Researcher: How does a binder grip a site where greasy side chains and exposed strand backbone lie among charged groups that are costly to take out of water? That is the problem posed by this bacterial HypC/HybG/HupF family hydrogenase formation chaperone.

The target is: MCLAIPGKVLETHLDHEMRMAKVEFGGIIKRICLEYVPEAKIGDYVLVHVGFALAIVDEEEAKRIYEMLESMGGLEELNDPPESERPPTQTLWRRVEPSEAVSLP

The starting nanobody is: QVQLQESGGGLEQAGDSLRLSCAASGLTSGNGAAGWFRQAPGKEREFVAYIILIIGFPYYTNSVKGRFTISRDNAKNTVYLQMNSLKPEDTAVYYCARTSRLVSPSYEERYAYWGQGTQVTVSS

Backbone model:
Amino acid sequence: MCLAIPGKVLETHLDHEMRMAKVEFGGIIKRICLEYVPEAKIGDYVLVHVGFALAIVDEEEAKRIYEMLESMGGLEELNDPPESERPPTQTLWRRVEPSEAVSLP
Amino acid sequence: QVQLQESGGGLEQAGDSLRLSCAASGLTSGNGAAGWFRQAPGKEREFVAYIILIIGFPYYTNSVKGRFTISRDNAKNTVYLQMNSLKPEDTAVYYCARTSRLVSPSYEERYAYWGQGTQVTVSS
């Protein structure tokens, strides 16, 4: 079983035409690719595996998963050096509107 | 064209174990989530467990956590529900379901494909 860690989407932006997010995991912020869940928006909770958000879950589910991982010691990867804290690209962070997500070809 | 077929249901006594299987055809084997849902007589269908197929990450409703295990075999496009320490309240028709979208996969409304269900009966 590979672990997936829930986090809250704080910001989104486009980087080389990929949707990226800053995602908070218990106070730690990492840069996450949203390409598998293009409908994710600010305030959503996402399950993250190896720098990619794989699923959107509700807040209660996110809390239960986080607590489970915490009890198993499954949050150790959050303490690694934060590659996701690289300076943002030239693209400004903005809120992604639902109509913008639907208009992509 | 998409078919989900449950098997393994039956009559068991409390404390016994049972393994359900769900074989899928017409769907990519490692894509999305597979879920198990159950419907007891006179009740609405409820979420039991899901698994994110590409990484094998499981999630369970509270009442089955620690007793049930969901797993998958992507090579066979098959999902399993191992049900240990069965209780009479586990009596229900168990449905497997599949979705390619991983948006709130504990909610049955997100699942496009459903099996016909398999009966599990647990006597005391």

Modeller: Every structure and outcome here comes from computation, not experiment. Residues are numbered sequentially along each chain, without an antibody scheme. Each step is made from, and compared with, the best design so far, which is the working design.

Researcher: What does Y59N do?

Modeller: The binder's Tyr59, in CDR2, lies against the target's helical Glu61, Arg64 and Ile65 and hydrogen-bonds to Arg64. Asparagine is predicted to weaken binding greatly, so tyrosine stays. No reliable pose emerges. A short amide probably cannot cover the helix as the ring does.

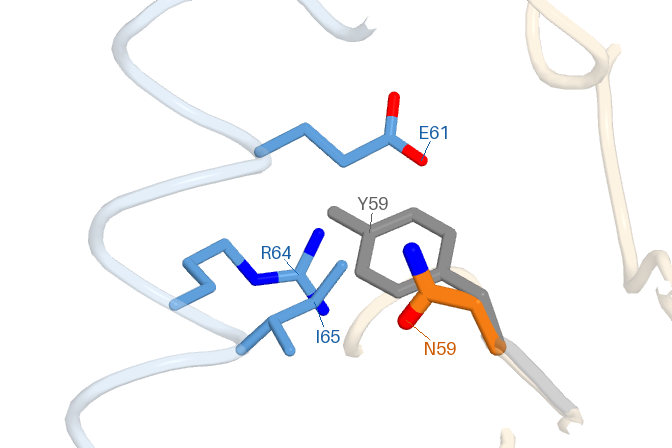
Y59N is laid onto the earlier pose, with the old side chain gray, the new one orange, and target Glu61, Arg64 and Ile65 blue. Dashes in these pictures mark polar contacts in a single prediction; the description keeps to bonds found in a majority of the models.

Researcher: And Y59A, replacing the same ring on that helix?

Modeller: Predicted binding is sharply reduced, and the substitution is dropped. The binder's placement becomes uncertain, plausibly because a methyl group supplies neither the broad surface nor the hydrogen bond.

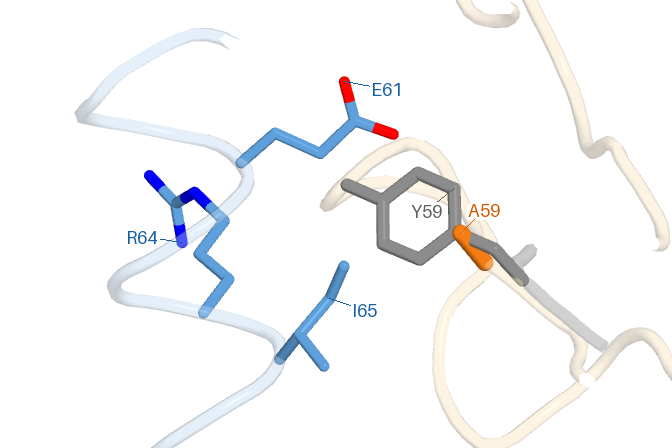
Y59A is shown with target Glu61, Arg64 and Ile65.

Researcher: What about P105L in CDR3?

Modeller: The binder's Pro105 only grazes target Ile56. Leucine is predicted to be strongly deleterious and is not kept. There is no dependable pose, and so light a contact does not explain the loss. Proline restricts its backbone, so it may help shape the loop.

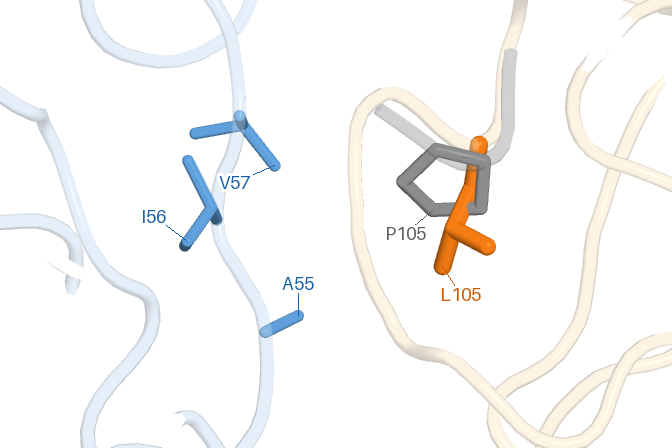
P105L is overlaid on the earlier pose beside target Ala55, Ile56 and Val57.

Researcher: How does L102G+Y107R fare?

Modeller: In CDR3, Leu102 rests on target Leu54 and Ala55 and makes a backbone-to-backbone hydrogen bond with Ile56. The binder's Tyr107 hydrogen-bonds to target Asp58. The pair is predicted to strengthen binding, and both enter the working design.

Gly102 gives up the side-chain packing but retains the backbone bond, Arg107 forms a salt bridge with target Asp58, and the binder's Ile52 now meets target Leu54. Charge pairing may help while Ile52 makes up for the missing leucine, but neither substitution can be credited alone.

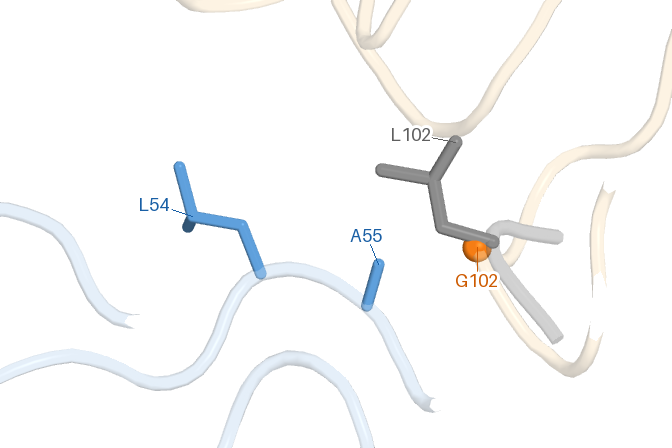
L102G is shown with target Leu54 and Ala55.

Researcher: On that background, what comes of P105L+A112D?

Modeller: The binder's Pro105 brushes target Ile56 and Val57, while Ala112, also in CDR3, has no persistent partner. This step is expected to reduce affinity and is set aside. Leu105 just reaches target Ala55, Asp112 makes no lasting contact, and the bridge from Arg107 to target Asp58 disappears. A change in loop shape could account for that, though the added negative charge might contribute.

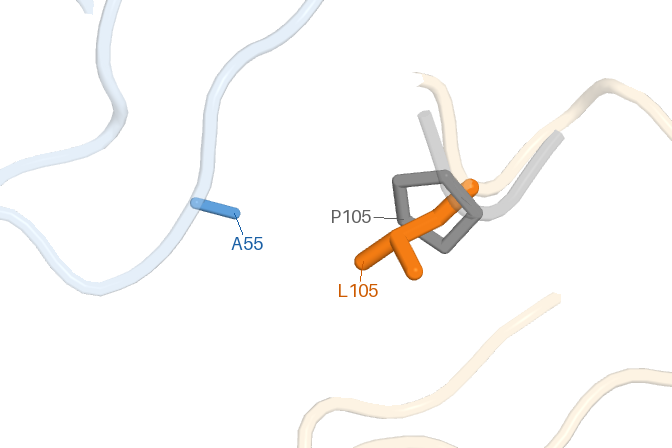
P105L appears near target Ala55, with the old binder laid onto the new pose.

Researcher: Tyr59 lies against the target's acidic Glu61, as well as Arg64 and Ile65. What happens with Y59K?

Modeller: It is predicted to destabilize the complex severely, so Tyr59 remains. No pose is well defined. Lysine could in principle pair with the glutamate, but it lacks a flat ring and would bring positive charge near target Arg64, either of which may hurt.

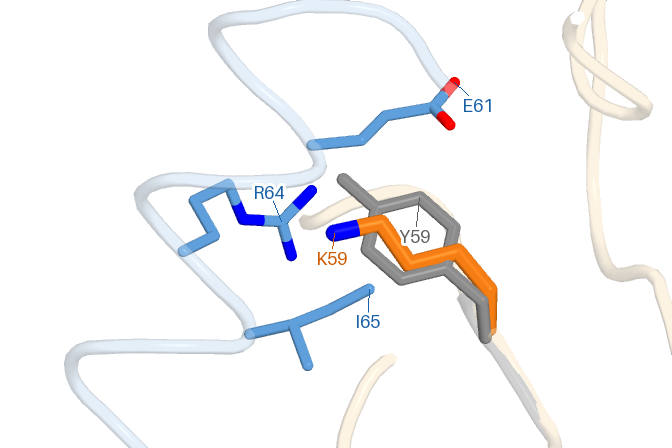
Y59K is placed on the earlier pose with target Glu61, Arg64 and Ile65.

Researcher: And V103W?

Modeller: Val103 in CDR3 nestles against target Ile56. Tryptophan is expected to reduce affinity greatly and is discarded. The variant has no convincing placement. Its indole may be too bulky between the binder's residues 102 and 104, which both bond to the target's backbone.

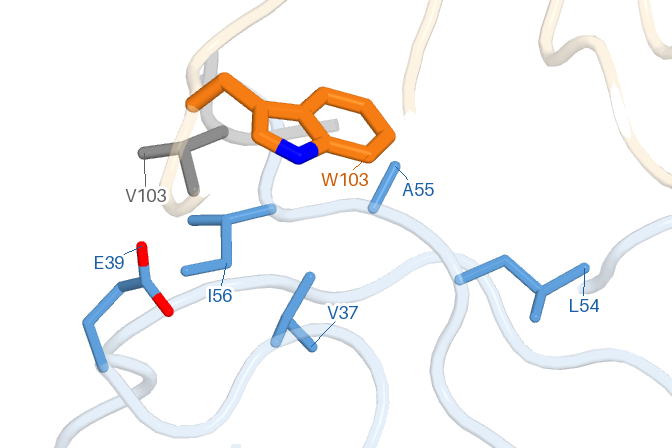
V103W is laid onto the earlier pose among target Val37, Glu39, Leu54, Ala55 and Ile56.

Researcher: What does I54Y do in CDR2?

Modeller: The binder's Ile54 leans on target Tyr36. Predicted binding is probably reduced, and isoleucine is retained. Tyr54 finds no consistent contact, suggesting that the longer, rigid side chain does not settle where the branched one does.

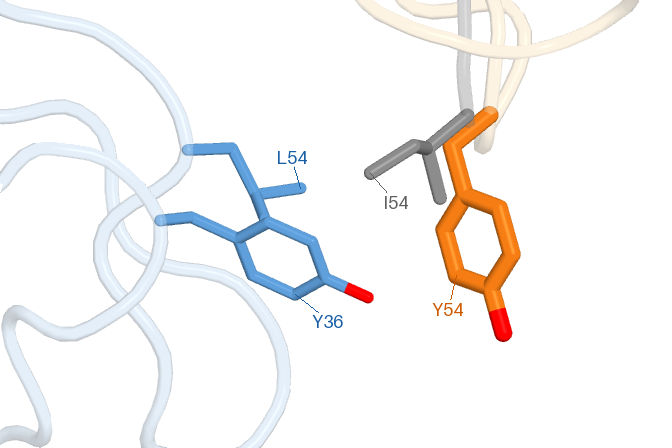
I54Y is shown with target Tyr36 and Leu54.

Researcher: What about Y59H+S104N?

Modeller: Tyr59 covers the target helix, and Ser104 in CDR3 shares a backbone hydrogen bond with target Ile56. Together the substitutions are predicted to be highly deleterious, and neither is kept. No trustworthy pose results. Losing tyrosine could suffice, given the earlier steps, so asparagine's own effect is unknown.

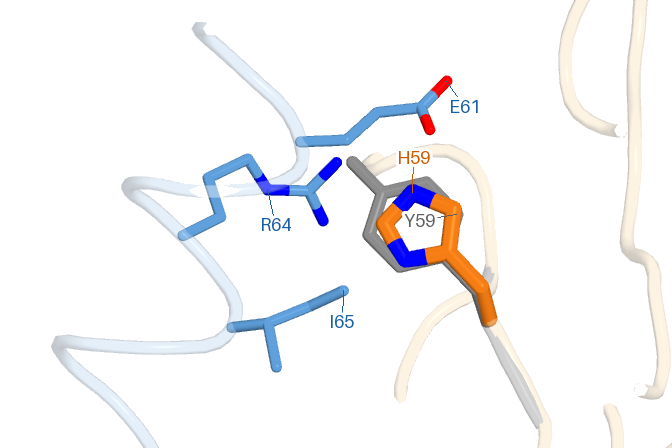
Y59H is overlaid on the earlier pose beside target Glu61, Arg64 and Ile65.

Researcher: And Y59R+V103L, changing the ring on the target helix and the valine against target Ile56?

Modeller: That combination is predicted to weaken binding drastically, leaving the working design as it is. The new contacts cannot be assigned reliably. Arginine may be repelled by target Arg64, and leucine branches differently from valine, but the effects cannot be separated.

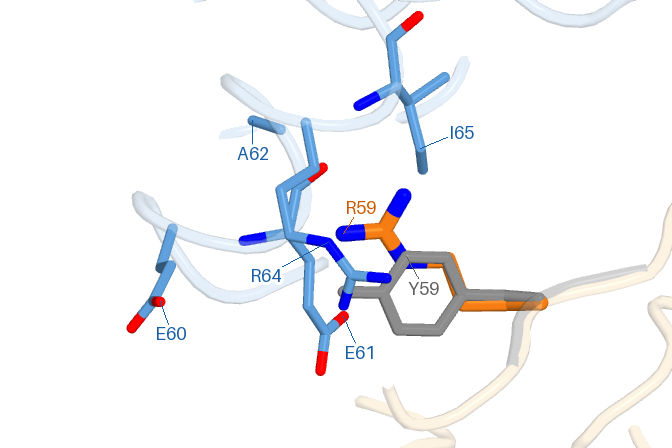
Y59R is placed on the earlier pose near target Glu60, Glu61, Ala62, Arg64 and Ile65.

Researcher: How does F57Y+V103I turn out?

Modeller: Phe57 in CDR2 sits among target Leu3, Ala4, Leu47 and Ile65, and Val103 touches target Ile56. Predicted binding is greatly reduced, so both original residues stay. The pose is unresolved. Burying a hydroxyl in that nonpolar patch may be costly, or isoleucine's extra carbon may crowd the strand.

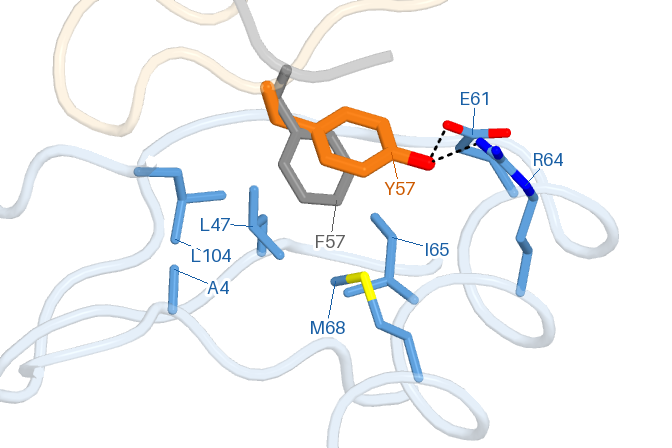
F57Y is shown with target residues including Ala4, Leu47, Ile65 and Met68.

Researcher: What follows from Y59F+G102Y?

Modeller: Tyr59 provides helix packing and a hydrogen bond to target Arg64, while Gly102 bonds to the backbone of target Ile56. The pair is predicted to destabilize the complex greatly and is not adopted. No clear binding mode remains. The missing hydroxyl or the new ring in CDR3 could be responsible, so this does not establish that the hydroxyl is essential.

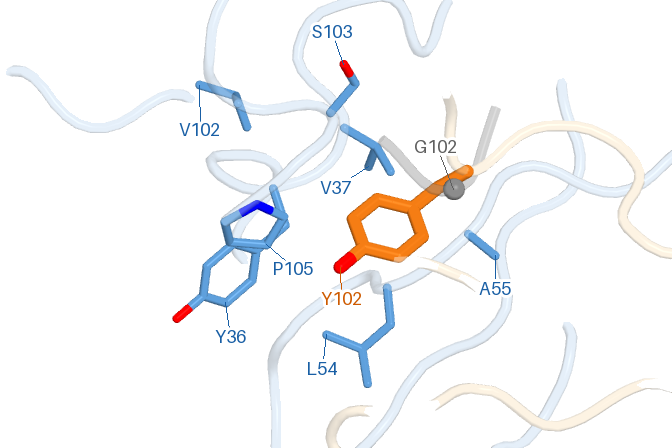
G102Y is shown with target residues including Tyr36, Val37, Leu54 and Ala55.

Researcher: And I54R+P58L, both in CDR2?

Modeller: Ile54 contacts target Tyr36, and Pro58 contacts target Met1. This step is expected to reduce affinity sharply, and it is dropped. Arg54 still lies against Tyr36, but Leu58 has no stable partner. The binder's Pro105 gains packing with target Ala55, while Phe57 loses target Leu3. Replacing Pro58 may shift the neighbouring phenylalanine, although arginine could share the blame.

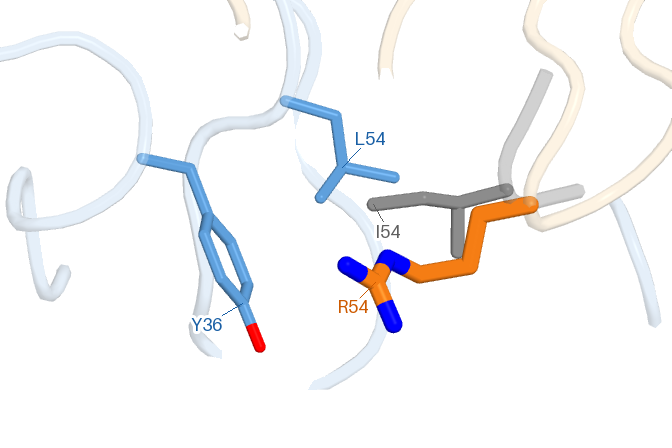
I54R is shown with target Tyr36 and Leu54.

Researcher: What does G30S do?

Modeller: Gly30 in CDR1 makes no sustained contact with the target. Serine is predicted to be beneficial and joins the working design. It makes no sustained contact either, so the contacts do not explain the gain. Reduced loop flexibility is one possibility.

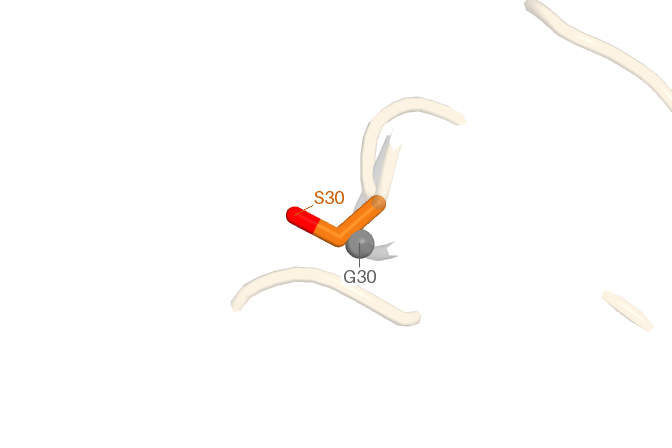
G30S is shown with no target residue close enough to draw.

Researcher: What about S104Y, where the binder's serine bonds through its backbone to target Ile56?

Modeller: Predicted binding is improved, and the substitution is carried forward. Tyr104 preserves that bond and adds packing against target Ile56, Val57 and Asp58. The likely advantage is that the ring covers more surface without disturbing the backbone pairing.

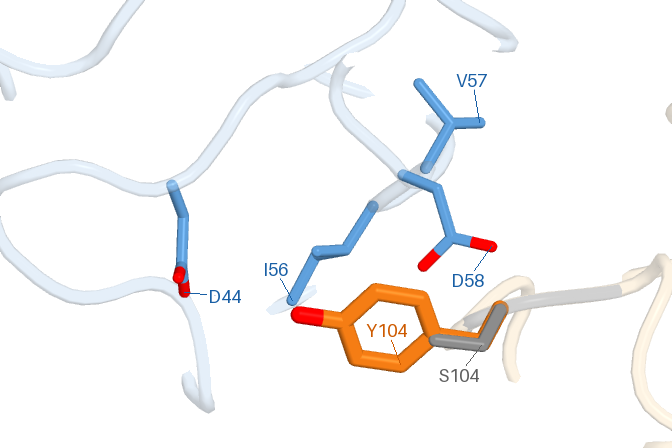
S104Y is shown with target Asp44, Ile56, Val57 and Asp58.

Researcher: And P105R, next door?

Modeller: The binder's Pro105 lightly touches target Ile56 and Val57. Arginine is predicted to weaken binding severely, so proline stays. No credible pose emerges. As with leucine, the cost may come from releasing proline's restraint on the loop.

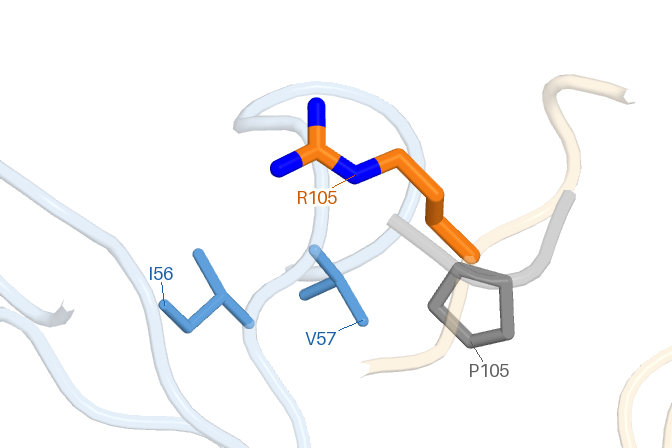
P105R is laid onto the earlier pose beside target Ile56 and Val57.

Researcher: Which design comes out best overall?

Modeller: The one carrying G30S+L102G+S104Y+Y107R. Its predicted binding is greatly improved over the start, and its interface is modelled with confidence.

Its sequence is: QVQLQESGGGLEQAGDSLRLSCAASGLTSSNGAAGWFRQAPGKEREFVAYIILIIGFPYYTNSVKGRFTISRDNAKNTVYLQMNSLKPEDTAVYYCARTSRGVYPSREERYAYWGQGTQVTVSS

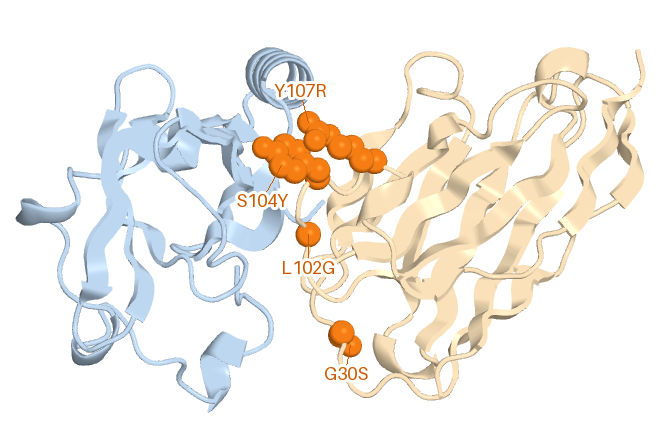
The whole final complex shows the target in pale blue and the binder in pale orange, with side chains that differ from the start as orange spheres.

Researcher: So what does this target want from a binder?

Modeller: The predictions favor nonpolar side chains in CDR2: Ile52 on target Leu54, Ile54 on target Tyr36, Ile55 on target Cys2, His49 and Leu54, and Phe57 in the patch around target Leu47. Against the helix they favor Tyr59, accompanied by hydrogen bonds from the binder's Tyr50 and Ser106 to target Glu61, and from its Asn62 and Tyr60 backbone to target Arg64.

In CDR3, they favor backbone pairing with target Ile56 through Gly102 and Tyr104, with a compact Val103 between them and the tyrosine ring adding coverage. On either side, Arg101 and Arg107 meet target Glu39 and Asp58, although Gly102 and Arg107 are supported only as a pair. The binder's Pro105 and Ser30 are also preferred despite little or no contact.

They argue against replacing the binder's Tyr59 with small or positively charged residues, giving up Pro105, putting tryptophan at 103 and, less certainly, putting tyrosine at 54. Even conservative changes at 57 and 103 are disfavored when made together.